A β-sheet face that mixes oily and polar side chains poses an awkward problem: a binder must cover the hydrophobic patches without leaving nearby polar groups cut off from water and short of partners. The site on this dirigent protein from Ceratopteris richardii was such a face, bordered by loops. All structures here were modeled, so every effect on binding is a prediction rather than a measurement.

Target: MTVWMWIGDNGRKPRQLKGSRLHYYTQLDIRSPGISTAFLRPINTTFSRNSGAGTLFALNITKEVAPTSKLLGSVRGYTVETSYLGFPDSWLLEVAFVEYDDGKYNGTLQLQGLAQQSLTELAITGGSGSFRGAKGYLVVTQVVDSLPTRTFRHDLTFL

Starting minibinder, 63 residues: RKRSKGPLTQAFQMMLYIYVMKKDDESVEELLREAKEDGREREATFLEELKEVKEERRREEEQ

This is the structural model for those sequences.
Amino acid sequence: MTVWMWIGDNGRKPRQLKGSRLHYYTQLDIRSPGISTAFLRPINTTFSRNSGAGTLFALNITKEVAPTSKLLGSVRGYTVETSYLGFPDSWLLEVAFVEYDDGKYNGTLQLQGLAQQSLTELAITGGSGSFRGAKGYLVVTQVVDSLPTRTFRHDLTFL
Amino acid sequence: RKRSKGPLTQAFQMMLYIYVMKKDDESVEELLREAKEDGREREATFLEELKEVKEERRREEEQ
Repeated sequence: MTVWMWIGDNGRKPRQLKGSRLHYYTQLDIRSPGISTAFLRPINTTFSRNSGAGTLFALNITKEVAPTSKLLGSVRGYTVETSYLGFPDSWLLEVAFVEYDDGKYNGTLQLQGLAQQSLTELAITGGSGSFRGAKGYLVVTQVVDSLPTRTFRHDLTFL
Repeated sequence: RKRSKGPLTQAFQMMLYIYVMKKDDESVEELLREAKEDGREREATFLEELKEVKEERRREEEQ
């Protein structure tokens, strides 16, 4: 068996992720079982609404805005309310990974940061496969806000 | 803290959903009243929508 070491082939696997951009759409269906769930109870609800509460999530990511468009993988992780009093002063710690495959890029991304009420920027702290050694940031914006499905755009910038 | 007028983040929306589904109606109404008074219009609108989801589930469970 001959093992090929392919160096400089930008057509098969990007050699340099730095300066690249990607985007995908997440599909949040708040009525669908298994999309998100409570897994941490608030610390003390006599003085705070939800300080210490945590959620798990596993959301499909798609190539286009429509939930039925090409599936690229999933974003999975958790959030924890770290503010002293909880709502409305939310300081949500978010830790997640993305499983991503669009035919050109195939691998995982590691994400971490503070999710605020309106605009979230998360750090890209690493990855695997096509994203080995990744660093950069991700900006989340909402593109569909109707129920039951809400759709967000993730814009990734690799540094 | 300065209130944003932009759309709510995914994480914040899911945390609000869990709060509405887990807490009593009085607690939810208090948060909604505060959101309206503070001019947090997108949060208030979403809370109203979540209340409707909660009521739909109650009616379905009573069937």

The binder's first helix lay against the sheet, the loop before it ran alongside target Q116 to L119, and the other two helices reached target R49, R31 and R150. Each mutant was made from, and compared with, the best design so far, called the working design. All edits were to the binder.

## Mutant 1: positions 6 and 31

Variant G6->A/L31->M behaved in the model as a compromised binder. L31, in the second helix, had rested against target R49 and F87, while loop residue G6 had no lasting contact. No reliable pose emerged, so altered packing could not be separated from a loss of glycine's flexibility.

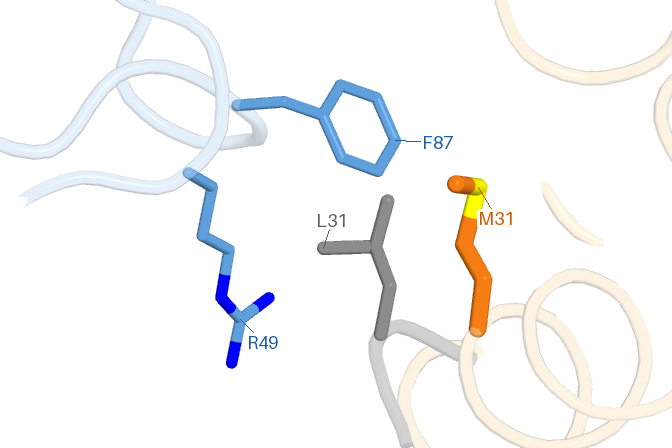
L31->M beside target R49 and F87, with the old side chain gray, the new one orange and target residues blue. Here and below, any dashes link polar atoms that lie close in one sampled model; only those that persist from model to model count as bonds in the text.

## Mutant 2: positions 11 and 31

Introduced into this binder, A11->V/L31->W was a predicted setback. A11, in the first helix, had grazed target T79, L92, E94 and A115. Both edits added bulk, making crowding plausible, but the mutant could not be placed with confidence.

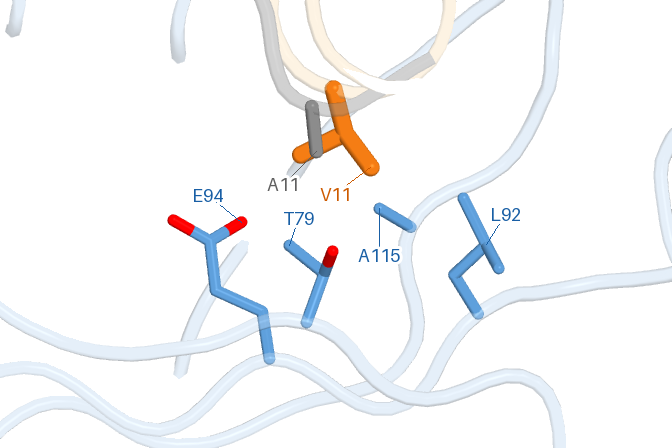
A11->V among target T79, L92, E94 and A115.

## Mutant 3: positions 14 and 60

M14->I/E60->R seemed not to matter for predicted binding. In the first helix, isoleucine kept methionine's contact with target L28 and exchanged S36 for F57, while position 60 engaged the target in neither form. Some contacts elsewhere slipped, and the edits were not kept.

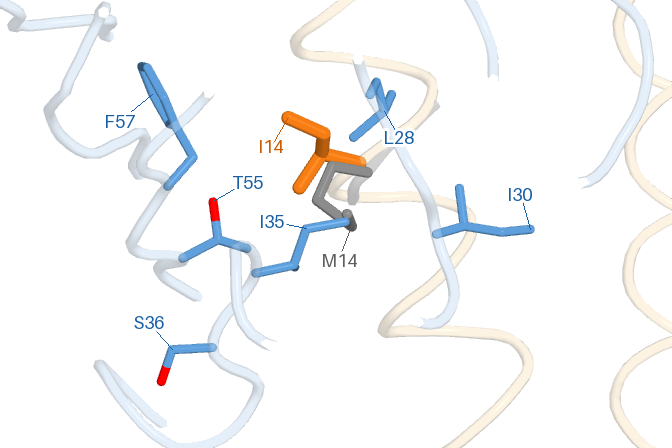
M14->I near target L28, S36 and F57.

## Mutant 4: positions 10, 40 and 53

Predicted binding strength for Q10->H/R40->M/V53->N seemed far lower than for the working design. Q10 had hydrogen-bonded to target T26 while lying against L59 and F152, a good use of glutamine on a mixed surface. Binder R40 and V53 had touched target P88 and R31, respectively. Rigid histidine may have fitted poorly, though no dependable pose showed this.

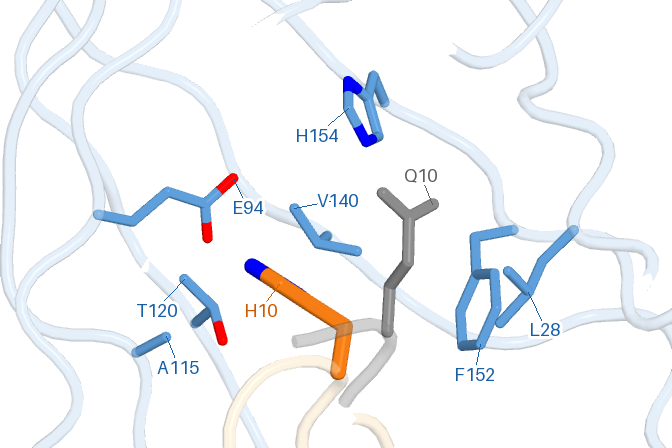
Q10->H laid onto the earlier pose, near target E94, F152 and H154.

## Mutant 5: positions 30 and 43

Variant E30->N/E43->R was modeled as a severely compromised binder, with no settled pose. The glutamates, in the second and third helices, had only brushed target R49 and Q117, respectively. Such light contacts did not explain so large a loss.

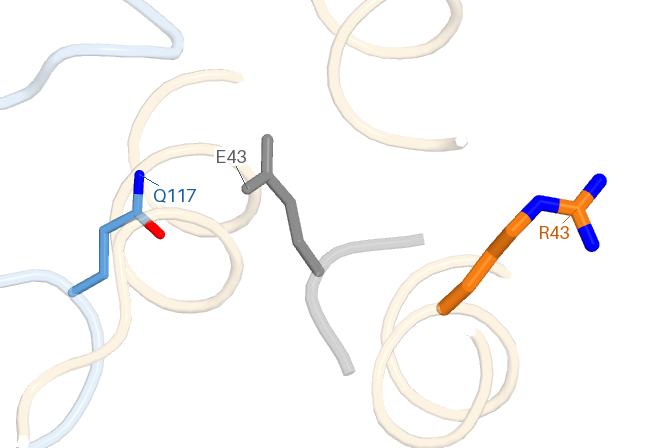
E43->R laid onto the earlier pose, beside target Q117.

## Mutant 6: positions 13, 31 and 50

Q13->K/L31->R/L50->F was a major setback for computed binding. Q13 had hydrogen-bonded to target Q142 and R150, and L50 had skimmed target I30. New positive charges near target R150 and R49 may have been repelled, although the mutant's placement was uncertain.

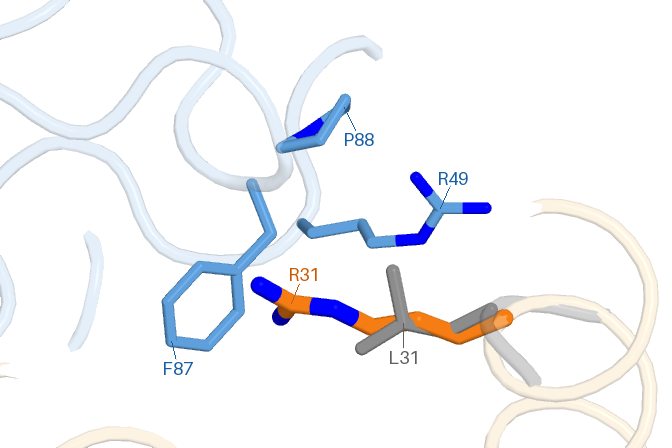
L31->R laid onto the earlier pose, near target R49, F87 and P88.

## Mutant 7: positions 12, 16 and 46

F12->H/L16->E/F46->L seemed to hurt predicted binding badly, leaving no credible pose. F12 and L16, in the first helix, had both covered target F87, while F46 had leaned on target R150. Surrounding an aromatic ring with more polar groups probably cost hydrophobic burial, but no edit was tested alone.

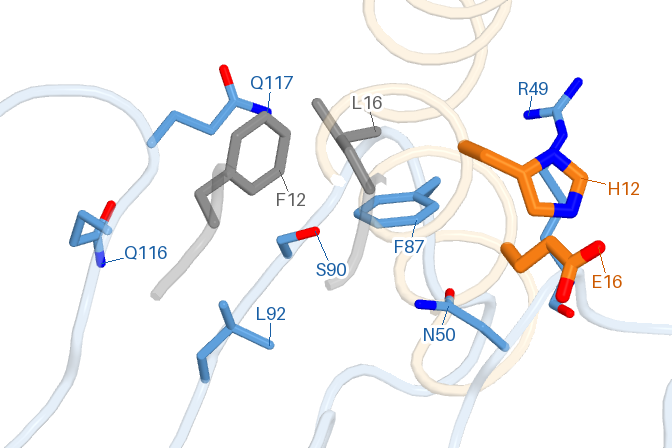
F12->H/L16->E laid onto the earlier pose, around target F87, L92 and Q117.

## Mutant 8: positions 12 and 19

Modeled binding for F12->E/Y19->L seemed weaker than for the working design. F12 had nestled among target F87, S90, L92 and Q117, whereas glutamate made only glancing contacts. L19 still reached target F87 but traded R49 for N50. Binder T9 also lost its hydrogen bonds to the backbone of target Q116 and Q117, suggesting that the disturbance spread into the loop.

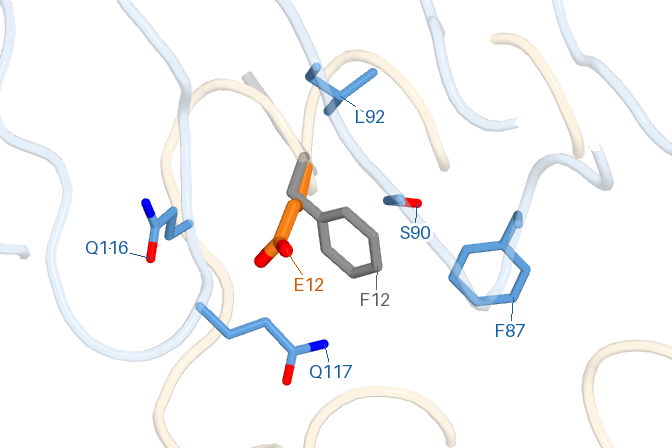
F12->E among target F87, S90, L92 and Q117.

## Mutant 9: positions 9 and 12

Variant T9->S/F12->Y behaved in the prediction as an improved binder and became the working design. Serine packed less than threonine but preserved the bonds to the backbone of target Q116 and Q117. Tyrosine kept a ring against target F87 and touched P88 instead of L92, its hydroxyl perhaps suiting the loop's polar edge. Binder Q10 also gained a hydrogen bond to target H154. Either edit could have been responsible.

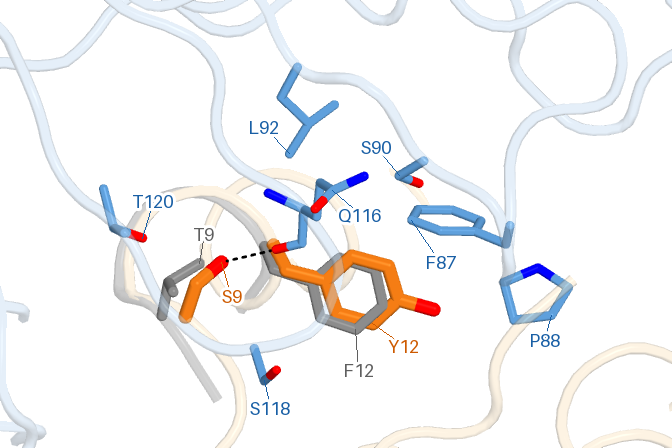
T9->S/F12->Y near target F87, P88, Q116 and S118.

## Mutant 10: positions 30, 40 and 49

Introduced into the new working design, E30->Q/R40->F/E49->Y was a setback for predicted binding. E49, in the third helix, had formed a salt bridge with target R150 and rested on L147; tyrosine hardly reached R150. Position 40 let go of target P88, and Q30 met target T45. The pose changed too, so the lost charge pair was only one possible cause.

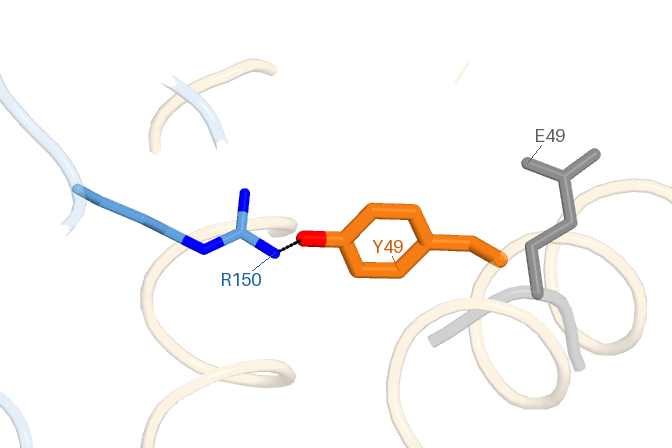
E49->Y beside target R150, with the old binder laid onto the new pose.

## Mutant 11: positions 31 and 43

L31->F/E43->D seemed to hurt modeled binding greatly. L31 had lain against target R49 and F87, and E43 had by now formed a hydrogen bond to target Q117. A bulkier hydrophobe and a shorter acid were modest changes, and without a trustworthy pose the drop went unexplained.

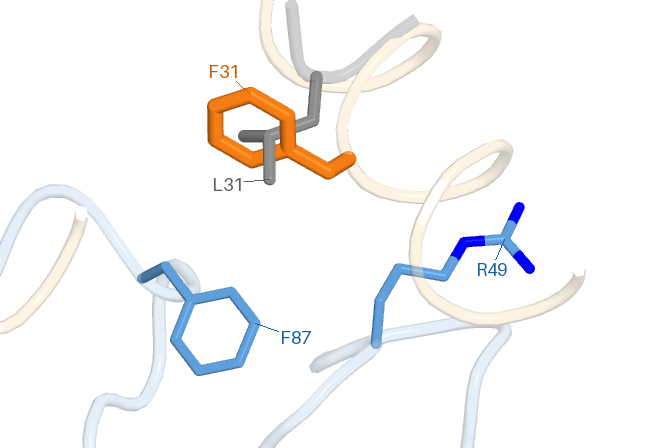
L31->F beside target R49 and F87.

## Mutant 12: positions 1, 8 and 43

Computed binding strength for R1->K/L8->I/E43->D seemed far below that of the working design. In the leading loop, R1 had paired with target D89, and L8 had lightly touched target Q117 and S118, among others. Every edit preserved chemical class, yet no convincing pose remained, hinting that reach and shape mattered too.

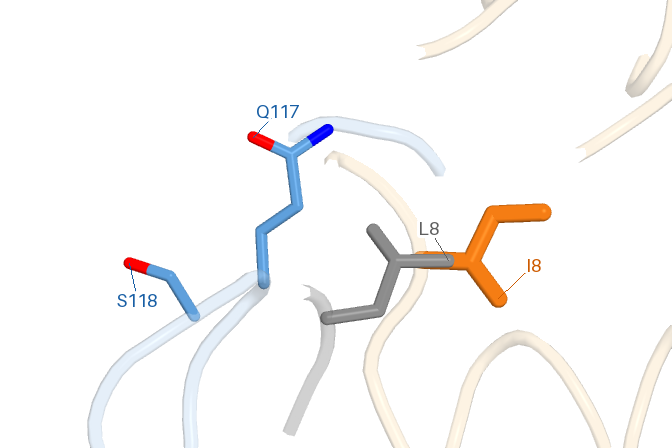
L8->I laid onto the earlier pose, beside target Q117 and S118.

## Mutant 13: positions 15, 18 and 43

Variant M15->Q/I18->S/E43->D was predicted to be an improved binder, and all three edits were carried forward. In the first helix, Q15 retained methionine's packing against target F87 and L92 while adding hydrogen bonds to the A53 backbone and to T79. Satisfying those polar groups may have helped, though the edit was not isolated. Position 18 moved from target T37 and T55 to A38. D43 still bonded to target Q117, so aspartate was acceptable in this combination.

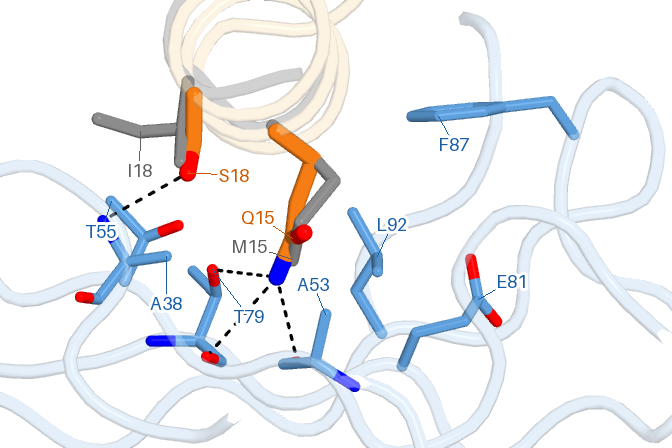
M15->Q/I18->S near target A38, A53, T79 and F87.

## Mutant 14: positions 12, 15 and 17

Y12->E/Q15->K/Y17->F was a large predicted setback, with no well-defined pose. The edits removed a ring from beside target F87, replaced the amide bonded to target A53 and T79, and deleted the hydroxyl of a tyrosine lying on target I30. Burying the new charges was a plausible cost.

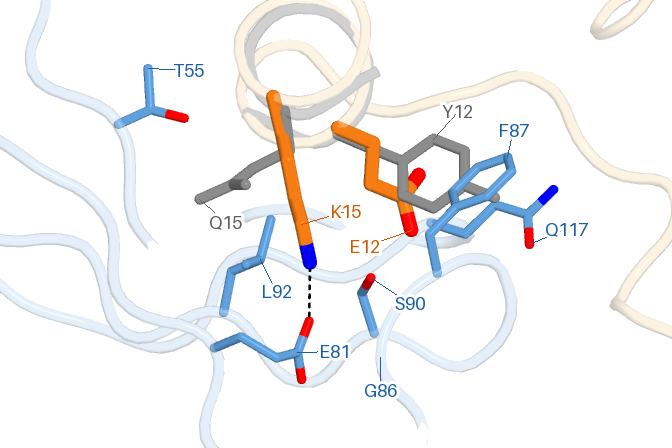
Y12->E/Q15->K near target T55, E81, F87 and L92.

## Mutant 15: positions 13, 23 and 31

Q13->L/K23->L/L31->F seemed to help predicted binding, and this mutant became the working design. Position 13 exchanged hydrogen bonds with target Q142 and R150 for hydrophobic contact with L28, while staying against F152. Loop residue L23 made no lasting contact, and F31 kept leucine's target partners, R49 and F87. F31 and D43 had fared very poorly together in mutant 11, so their effect apparently depended on the rest of the binder.

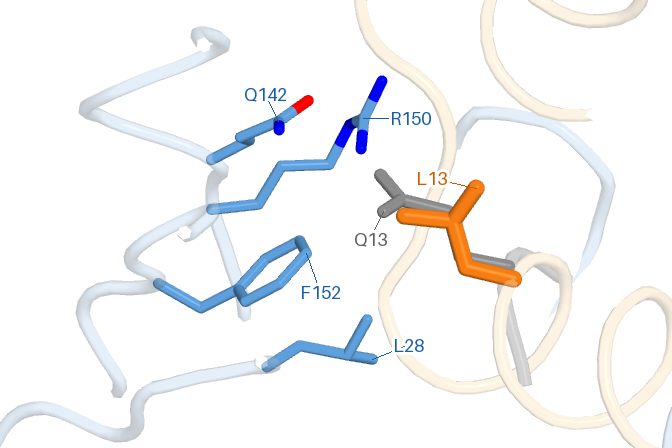
Q13->L among target L28, Q142, R150 and F152.

## Mutant 16: positions 10, 12 and 13

Expected binding strength for Q10->E/Y12->F/L13->Q seemed far lower than for the working design. E10 kept the hydrogen bonds to target T26 and H154 but brought a negative charge close to target E94, suggesting repulsion. The two reversions may also have contributed: F12 lost target P88, and Q13 regained its hydrogen bonds at the expense of packing against target L28 and F152.

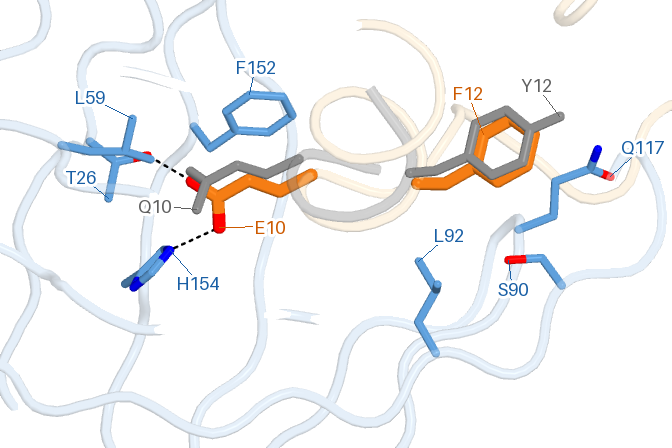
Q10->E/Y12->F near target T26, S90, Q117 and H154.

## The resulting design

The best design was mutant 15, which carried T9->S/F12->Y/Q13->L/M15->Q/I18->S/K23->L/L31->F/E43->D. It was predicted to bind far better than the start, with a confidently modeled interface.

Final sequence: RKRSKGPLSQAYLMQLYSYVMKLDDESVEEFLREAKEDGRERDATFLEELKEVKEERRREEEQ

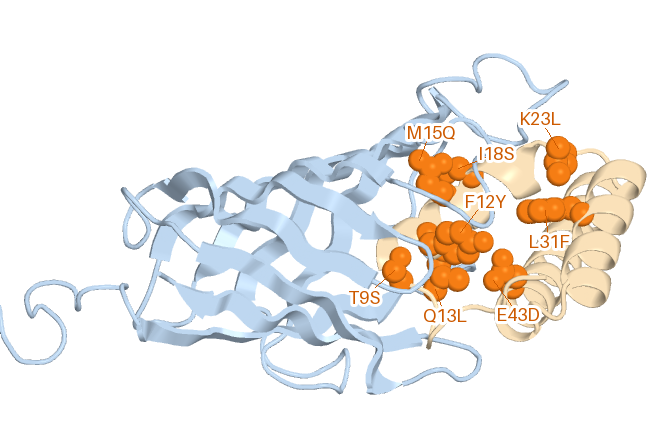
The final complex, with the target pale blue, the binder pale orange and side chains that differ from the start as orange spheres.

The predictions favored an interface carried by the first helix and the loop before it, although edits always came in groups. Against the target's hydrophobic patches, they favored an aromatic ring at binder position 12, hydrophobic side chains at 16, 19 and 31 around target F87, and leucine at 13 against target L28 and F152. For its polar groups, they favored serine at 9 along the target backbone and neutral glutamines at 10 and 15, which could pack and hydrogen-bond at once. At the rim, binder E34 paired with target R49, E49 with R150, and E52 and E56 with R31.

The predictions disfavored mutants that put charges at binder positions 10, 12, 13, 15 or 16, or that replaced the acids at 30, 43 and 49 with neutral or basic residues. Overall, they favored an uncharged center matched to the target's oily and polar patches, with acids facing the arginines around it.